Designing a minibinder for a Coriobacteriaceae ATPase domain protein

The target is a histidine kinase/HSP90-like ATPase domain-containing protein from Coriobacteriaceae, or possibly one domain of it: MTNSCPVCLTVQADPSFARLVRMTASNVAMLSSMSVDRIEDIRMAAEEAFIYACSTEPGADLSISFDVDSEHVGMTFELGDVAFAEPSEEDPTSAYVDLILGAVCDSYEKREDPATLVLMLKADV

The starting binder has 75 residues: SEEAREAILAELDKQFEIRVGKLKSKKAKEIARQLYELARESIKNIDPDNPKLMQIIANIAAAVMLRIVIFERQS

Predicted structure:
Amino acid sequence: MTNSCPVCLTVQADPSFARLVRMTASNVAMLSSMSVDRIEDIRMAAEEAFIYACSTEPGADLSISFDVDSEHVGMTFELGDVAFAEPSEEDPTSAYVDLILGAVCDSYEKREDPATLVLMLKADV
Amino acid sequence: SEEAREAILAELDKQFEIRVGKLKSKKAKEIARQLYELARESIKNIDPDNPKLMQIIANIAAAVMLRIVIFERQS
Repeated sequence: MTNSCPVCLTVQADPSFARLVRMTASNVAMLSSMSVDRIEDIRMAAEEAFIYACSTEPGADLSISFDVDSEHVGMTFELGDVAFAEPSEEDPTSAYVDLILGAVCDSYEKREDPATLVLMLKADV
Repeated sequence: SEEAREAILAELDKQFEIRVGKLKSKKAKEIARQLYELARESIKNIDPDNPKLMQIIANIAAAVMLRIVIFERQS
């Protein structure tokens, strides 16, 4: 496998790793021009995407790739062979993911086959 | 019943305001308020004849309060 991104993290989709994921995202963001407030946004985005992964494939291997330059932080969560859940009355997780990521990311994308969350946050400059 | 649902919503409103008041980040408070408004509307729109009504309310409340606790840890 190539290591073309600055940081690649593989963890089990288990809530016990949430701090590792959050702090890795924070440390990556320090390589860009991110303000303190945007670093908080990156932590929120990373943890919310991780919560979604844990709900979708608990205990599965999760690959997280970070792509950074002076103006952007990109985070890619490879969720594997799952489908993105449709909103339901009984499980608000997907609606909350959309609300939180929509509020903090400049863009995010749900790719299918395989399911992948792609997040992008710009620096405030 | 509608009375029971409204009583639960009133209690959730109180608990939400206490918890959001503990957040230090303005953005975290704003997102938490948007999230709670979504949750509150979801609870109000549940079919009152749904046999799982109270279970669904509890699930929504737990999900939104989990995020607020997470936001508190980050601030």

The site is mostly helical. The target's Y96, L99, I100 and A103 form a hydrophobic patch, which the binder meets with its second and third helices. Elsewhere the target offers charged residues: E89 and E90 in a loop, and R22, R38, D41, R43, E47 and E48 in helices.

Every structure and change in binding described here is predicted, not measured. Each candidate is made from, and compared with, the best design so far, called the reference. Substitutions are always in the binder.

K27S, in helix 2, scores about level with the starting design. The lysine forms a salt bridge with the target's D41 but also sits near its positively charged R38. Serine hydrogen bonds to D41 and avoids the like charge, so loss and relief may cancel. K27 stays.

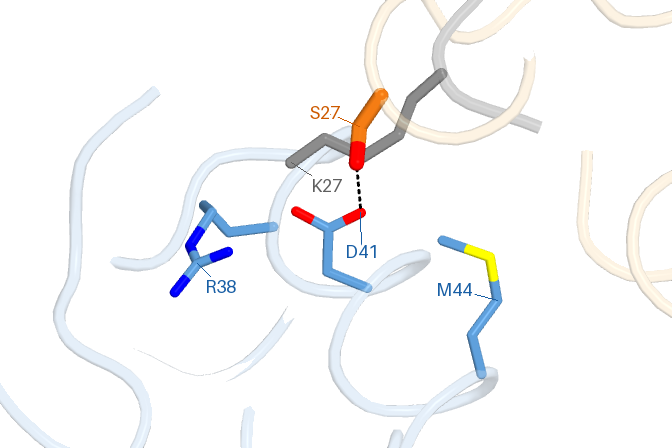
K27S with target residues R38, D41 and M44, showing the old side chain in gray, the new one in orange and the target's residues in blue. Dashes in these pictures mark polar contacts in a single prediction; a bond that most other predictions lack is treated as absent in the text.

A63G, in helix 3, is more likely to bind, by the model. Alanine rests against the target's Y96, while glycine hardly reaches it. However, the binder's I60 gains a backbone hydrogen bond to Y96, and its R67 now meets the target's I100. Glycine usually costs a helix some stability, but removing the methyl group may let the tyrosine settle closer. This candidate becomes the reference.

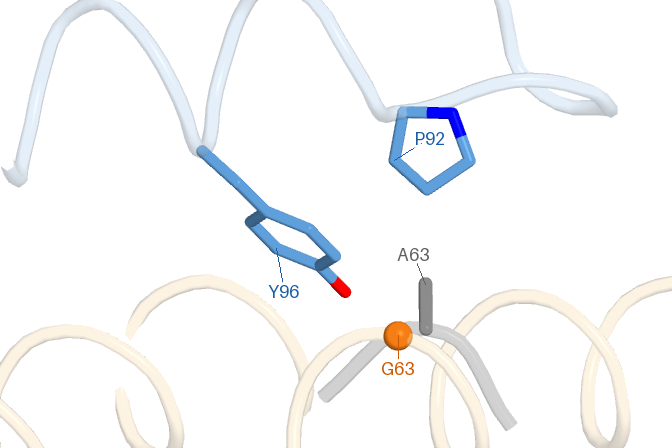
A63G beside the target's P92 and Y96.

V64I/Q74Y scores far below the new reference. Both positions lie in helix 3. Isoleucine, though larger than valine, mostly loses contact with the target's Y96. Tyrosine at 74 reaches the target's M44 and keeps a hydrogen bond to E47, but gives up the backbone hydrogen bond to R43. Extra bulk at either position could be shifting the helix.

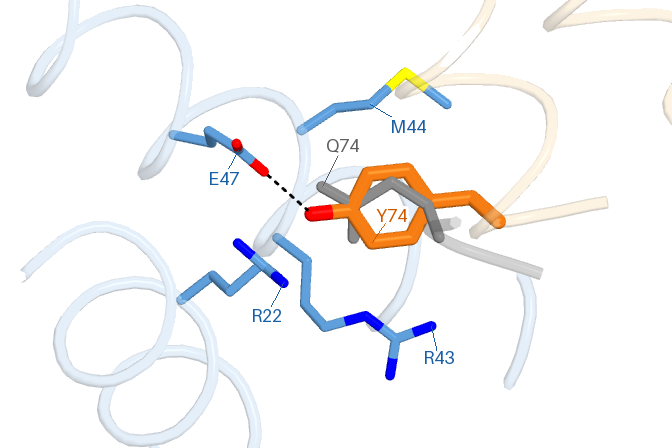
Q74Y among the target's R22, R43, M44 and E47.

With D47E/I60A, the model finds binding much less likely. Loop residue 47 loses its faint contact with the target's E89, and the binder's neighboring I46 leaves E89 too. In helix 3, alanine at 60 preserves the backbone hydrogen bond to the target's Y96. These modest changes do not readily explain so large a drop.

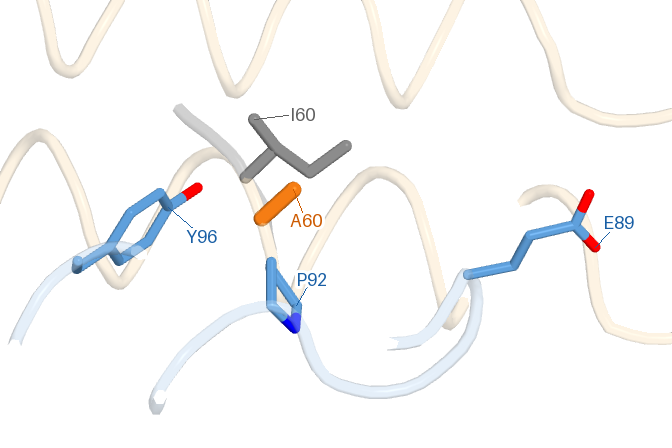
I60A shown with the target's E89, P92 and Y96.

K27H/L35Y, both in helix 2, also lands far below the reference. The model cannot place this binder reliably, so there are no new contacts to read. In the reference, K27 pairs with the target's D41, and L35 nestles against its Y96, L99 and I100. A tyrosine may be too large for that spot, though the pair alone cannot show which substitution does the harm.

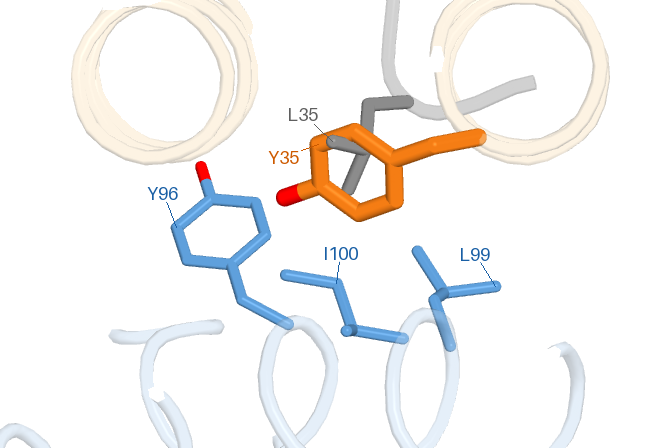
L35Y with Y96, L99 and I100 of the target.

The helix 3 pair I60M/R67H is far less likely to bind, by the model, and yields no dependable complex. The binder's R67 normally forms a salt bridge with the target's E48 while lying along Y96 and I100. Histidine, shorter and mostly neutral, is unlikely to do both jobs. Methionine might also disturb position 60, whose backbone bonds to the target's Y96.

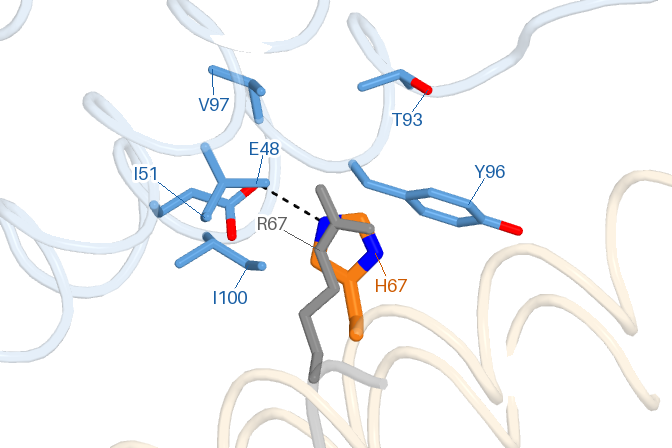
R67H and the target's E48, I51, T93, Y96, V97 and I100.

I60P/I70V, in the same helix, scores far below the reference, with its position on the target uncertain. Proline tends to kink a helix, and here it replaces the residue whose backbone bonds to the target's Y96. Valine shortens a side chain that leans on the target's E47. The proline is a plausible cause, but it is not tested alone.

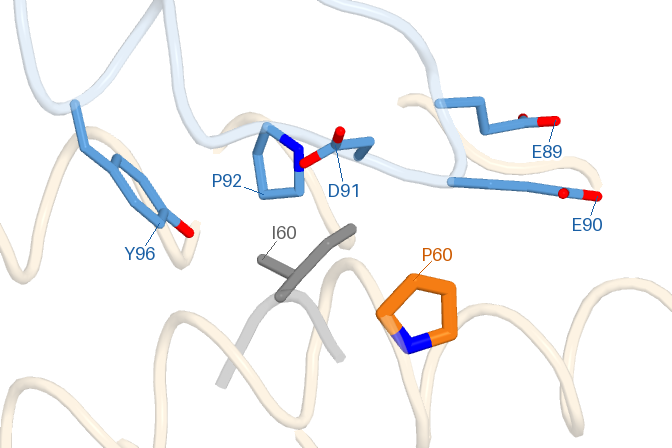
I60P laid onto the earlier design's pose, with the target's E89, E90, D91, P92 and Y96.

For L35D/I56R, binding is again much less likely by the model, which settles on no clear arrangement. Aspartate puts a charge where leucine meets the target's hydrophobic patch, and burying it would probably be costly. Arginine at 56 in helix 3 might seem to suit the target's E89 and E90, which the isoleucine touches, but any benefit is invisible in this pair.

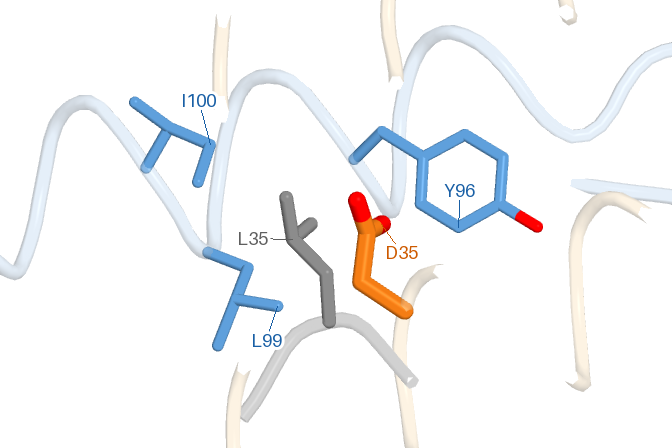
L35D alongside the target's Y96, L99 and I100.

L35I/S75N scores far below the reference. Isoleucine at 35 still touches the target's Y96 and I100 but misses L99, while the binder's terminal residue 75 has no stable contact before or after. Contacts at the acidic loop also shift: the binder's S42 and N45 replace I46 and I56 against the target's E89, and its K52 loses a salt bridge to E90. This suggests that leucine's shape matters, although S75N cannot be cleared.

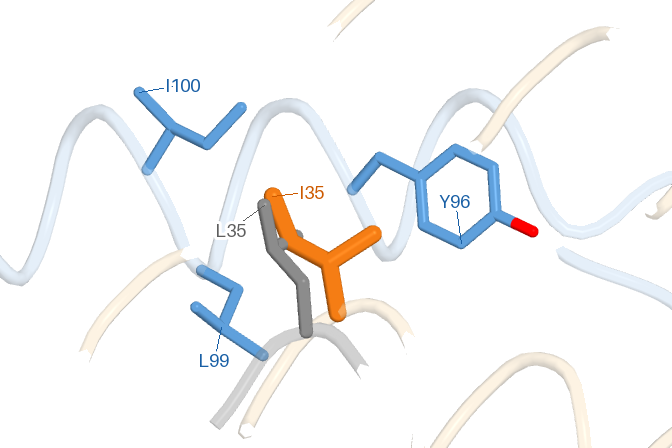
L35I with target residues Y96, L99 and I100.

K27H on its own is less likely to bind, by the model. Histidine trades the salt bridge with the target's D41 for a hydrogen bond and adds contact with its V104, while the binder's I46 comes away from the target's E89. Serine gives up the same salt bridge without penalty, so the ring's fit is a likelier problem than lost charge. The drop is smaller than with K27H/L35Y, implying that L35Y adds harm in that pair.

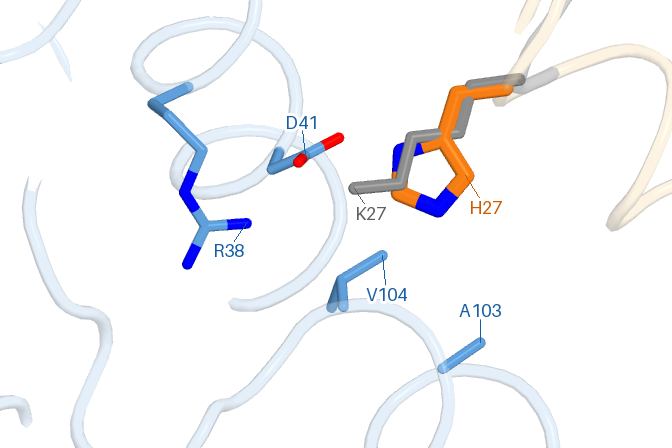
K27H near the target's R38, D41, A103 and V104.

A28V/Q74N scores neither clearly above nor below the reference. Valine in helix 2 makes firm contact with the target's M44, which alanine only grazes. Asparagine at 74 keeps glutamine's hydrogen bonds to the target's R43 and E47 but no longer rests on R22. Gains elsewhere at the target's Y96 and P92 come with losses at E89 and E90, and may be offset by them. The reference is unchanged.

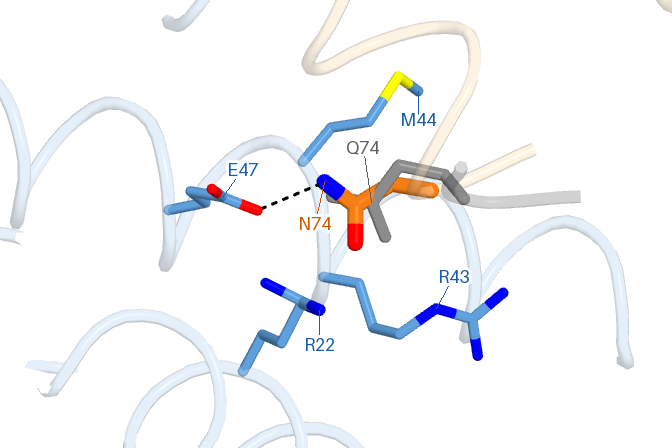
Q74N, from A28V/Q74N, with the target's R22, R43, M44 and E47.

L38K, in helix 2, scores below the reference. Leucine covers the target's A95, Y96 and L99, whereas lysine holds on to L99 only. A flexible, charged side chain appears to be a poor cover for this nonpolar surface.

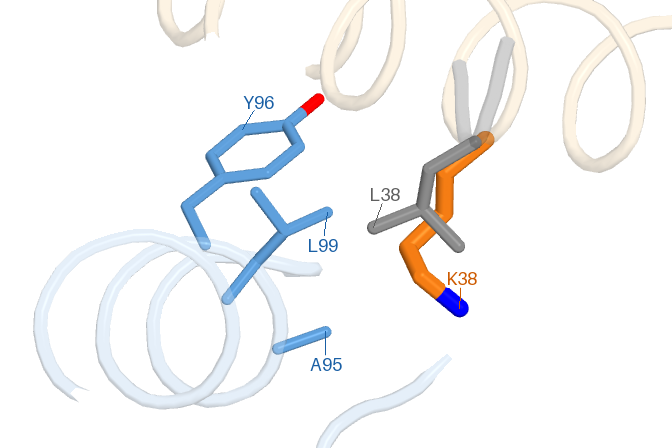
L38K beside the target's A95, Y96 and L99.

L38V is about as likely to bind as the reference, by the model. Valine gives up the target's A95 and L99 but stays on Y96, which the binder's A39 now touches as well. Together with the lysine result, this suggests that nonpolar contact with Y96 matters more here than side chain length. Leucine is retained.

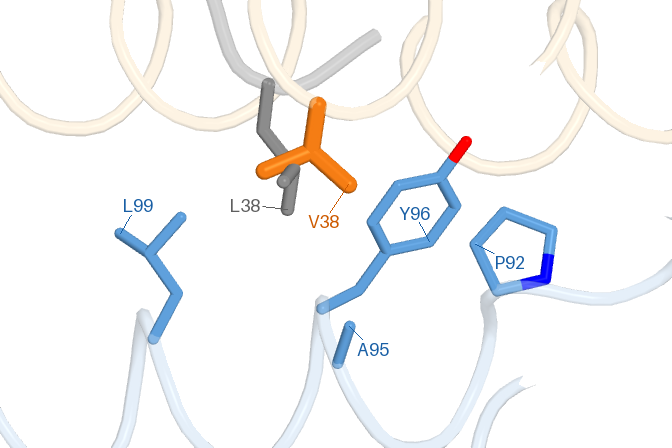
L38V with the target's P92, A95, Y96 and L99.

Q34I/R67N falls far below the reference and gives no trustworthy bound structure. The original Q34, in helix 2, lies against the target's L99. At 67, asparagine has neither arginine's charge for the target's E48 nor its reach across Y96 and I100. This echoes the R67H candidate, though in both cases another substitution clouds the reading.

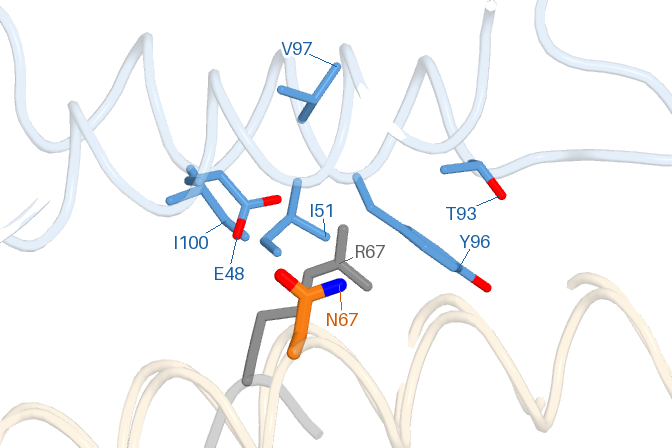
R67N among the target's E48, I51, T93, Y96, V97 and I100.

The model rates K27E/N59K much less likely to bind and leaves its placement unresolved. Glutamate at 27 would face the target's D41 with a like charge, which may outweigh any attraction to R38. In helix 3, N59 only brushes the target's E90, and what a lysine does there is unknown.

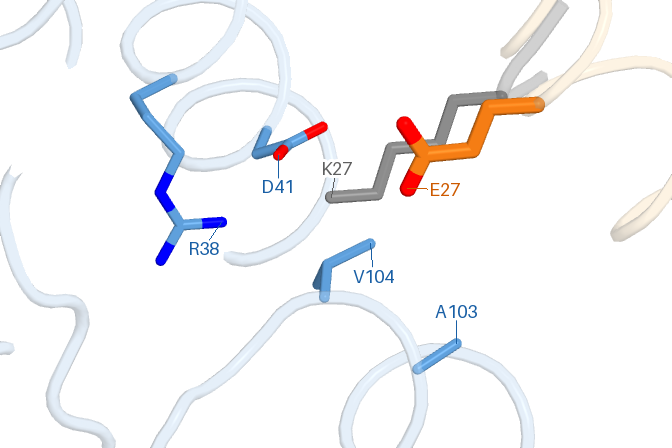
K27E with R38, D41, A103 and V104 of the target.

I56K/Q74N scores far below the reference. The new lysine forms a salt bridge with the target's E90, but the binder's K52 loses its own, and neither position 46 nor 56 rests on the target's E89 any longer. N74 hydrogen bonds to the target's R22, R43 and E47. Since Q74N is tolerated alongside A28V, suspicion falls on I56K, which seems to sacrifice packing only to move a salt bridge.

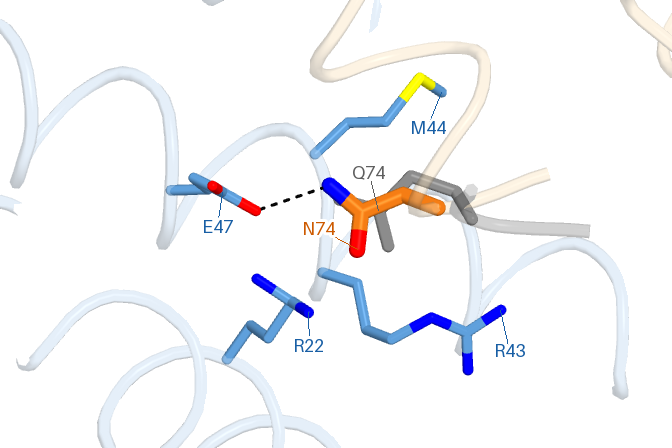
Q74N, from I56K/Q74N, with the target's R22, R43, M44 and E47.

I46L/Q74N scores above the reference. Leucine in the binder's loop touches both E89 and E90 of the target, where isoleucine reaches only E89. N74 keeps the hydrogen bonds to the target's R43 and E47 while letting go of R22. The binder's S42 and N45 also meet E89, and its A39 meets Y96, although its K52 loses the salt bridge and I56 leaves E89. Broader packing along the acidic loop may explain the gain, but neither substitution is tested alone. Both carry forward into the reference.

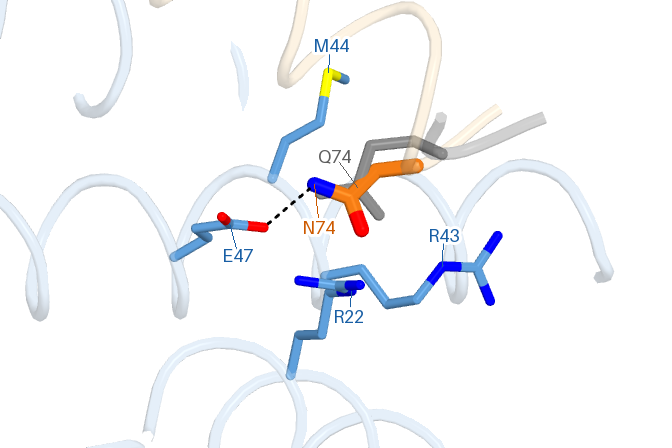
Q74N, from I46L/Q74N, with the target's R22, R43, M44 and E47.

I70L/S75Q is more likely to bind than that reference, by the model. Leucine at 70 keeps isoleucine's contact with the target's E47 and extends to its I51. Glutamine at 75, like serine, only skims the target's E40. The added hydrophobic contact is a reasonable explanation, though the two effects cannot be separated. Both substitutions are kept.

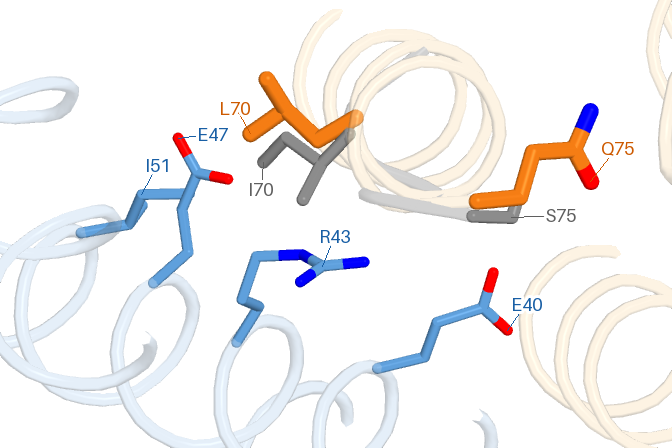
I70L/S75Q with the target's E40, R43, E47 and I51.

The best design overall carries I46L/A63G/I70L/Q74N/S75Q, scores far above the start and has a confidently predicted interface: SEEAREAILAELDKQFEIRVGKLKSKKAKEIARQLYELARESIKNLDPDNPKLMQIIANIAAGVMLRIVLFERNQ

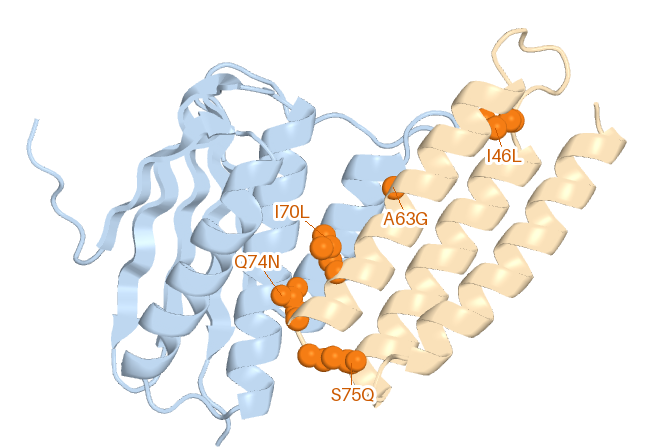
The whole final complex, with the target in pale blue, the binder in pale orange and the side chains that differ from the start as orange spheres.

Against this target, the predictions favor a close, nonpolar fit around its Y96, L99 and I100. On the binder, that means leucine at 35, leucine or valine at 38, and glycine at 63, which seems to leave room for the target's Y96 to bond to the backbone at 60. The binder's I31, V64 and F71 complete the cover of the patch. Arginine at 67 appears to suit its place by both lying on that patch and pairing with the target's E48. Every candidate that changes 35, 60 or 67 scores far lower, though always with a second substitution present.

Around the edges, the favored design has leucine at 46 and isoleucine at 56 against the target's acidic loop, leucine at 70 reaching its I51, and a small amide at 74 hydrogen bonding to its R43 and E47. Lysine and serine do about equally well at 27, opposite the target's D41. The predictions argue against charge at 35 or 38 and histidine at 27, and more tentatively against proline in helix 3 or extra bulk beside the target's Y96. Although much of the site is charged, they appear to reward well-fitted packing more than any single salt bridge at its rim.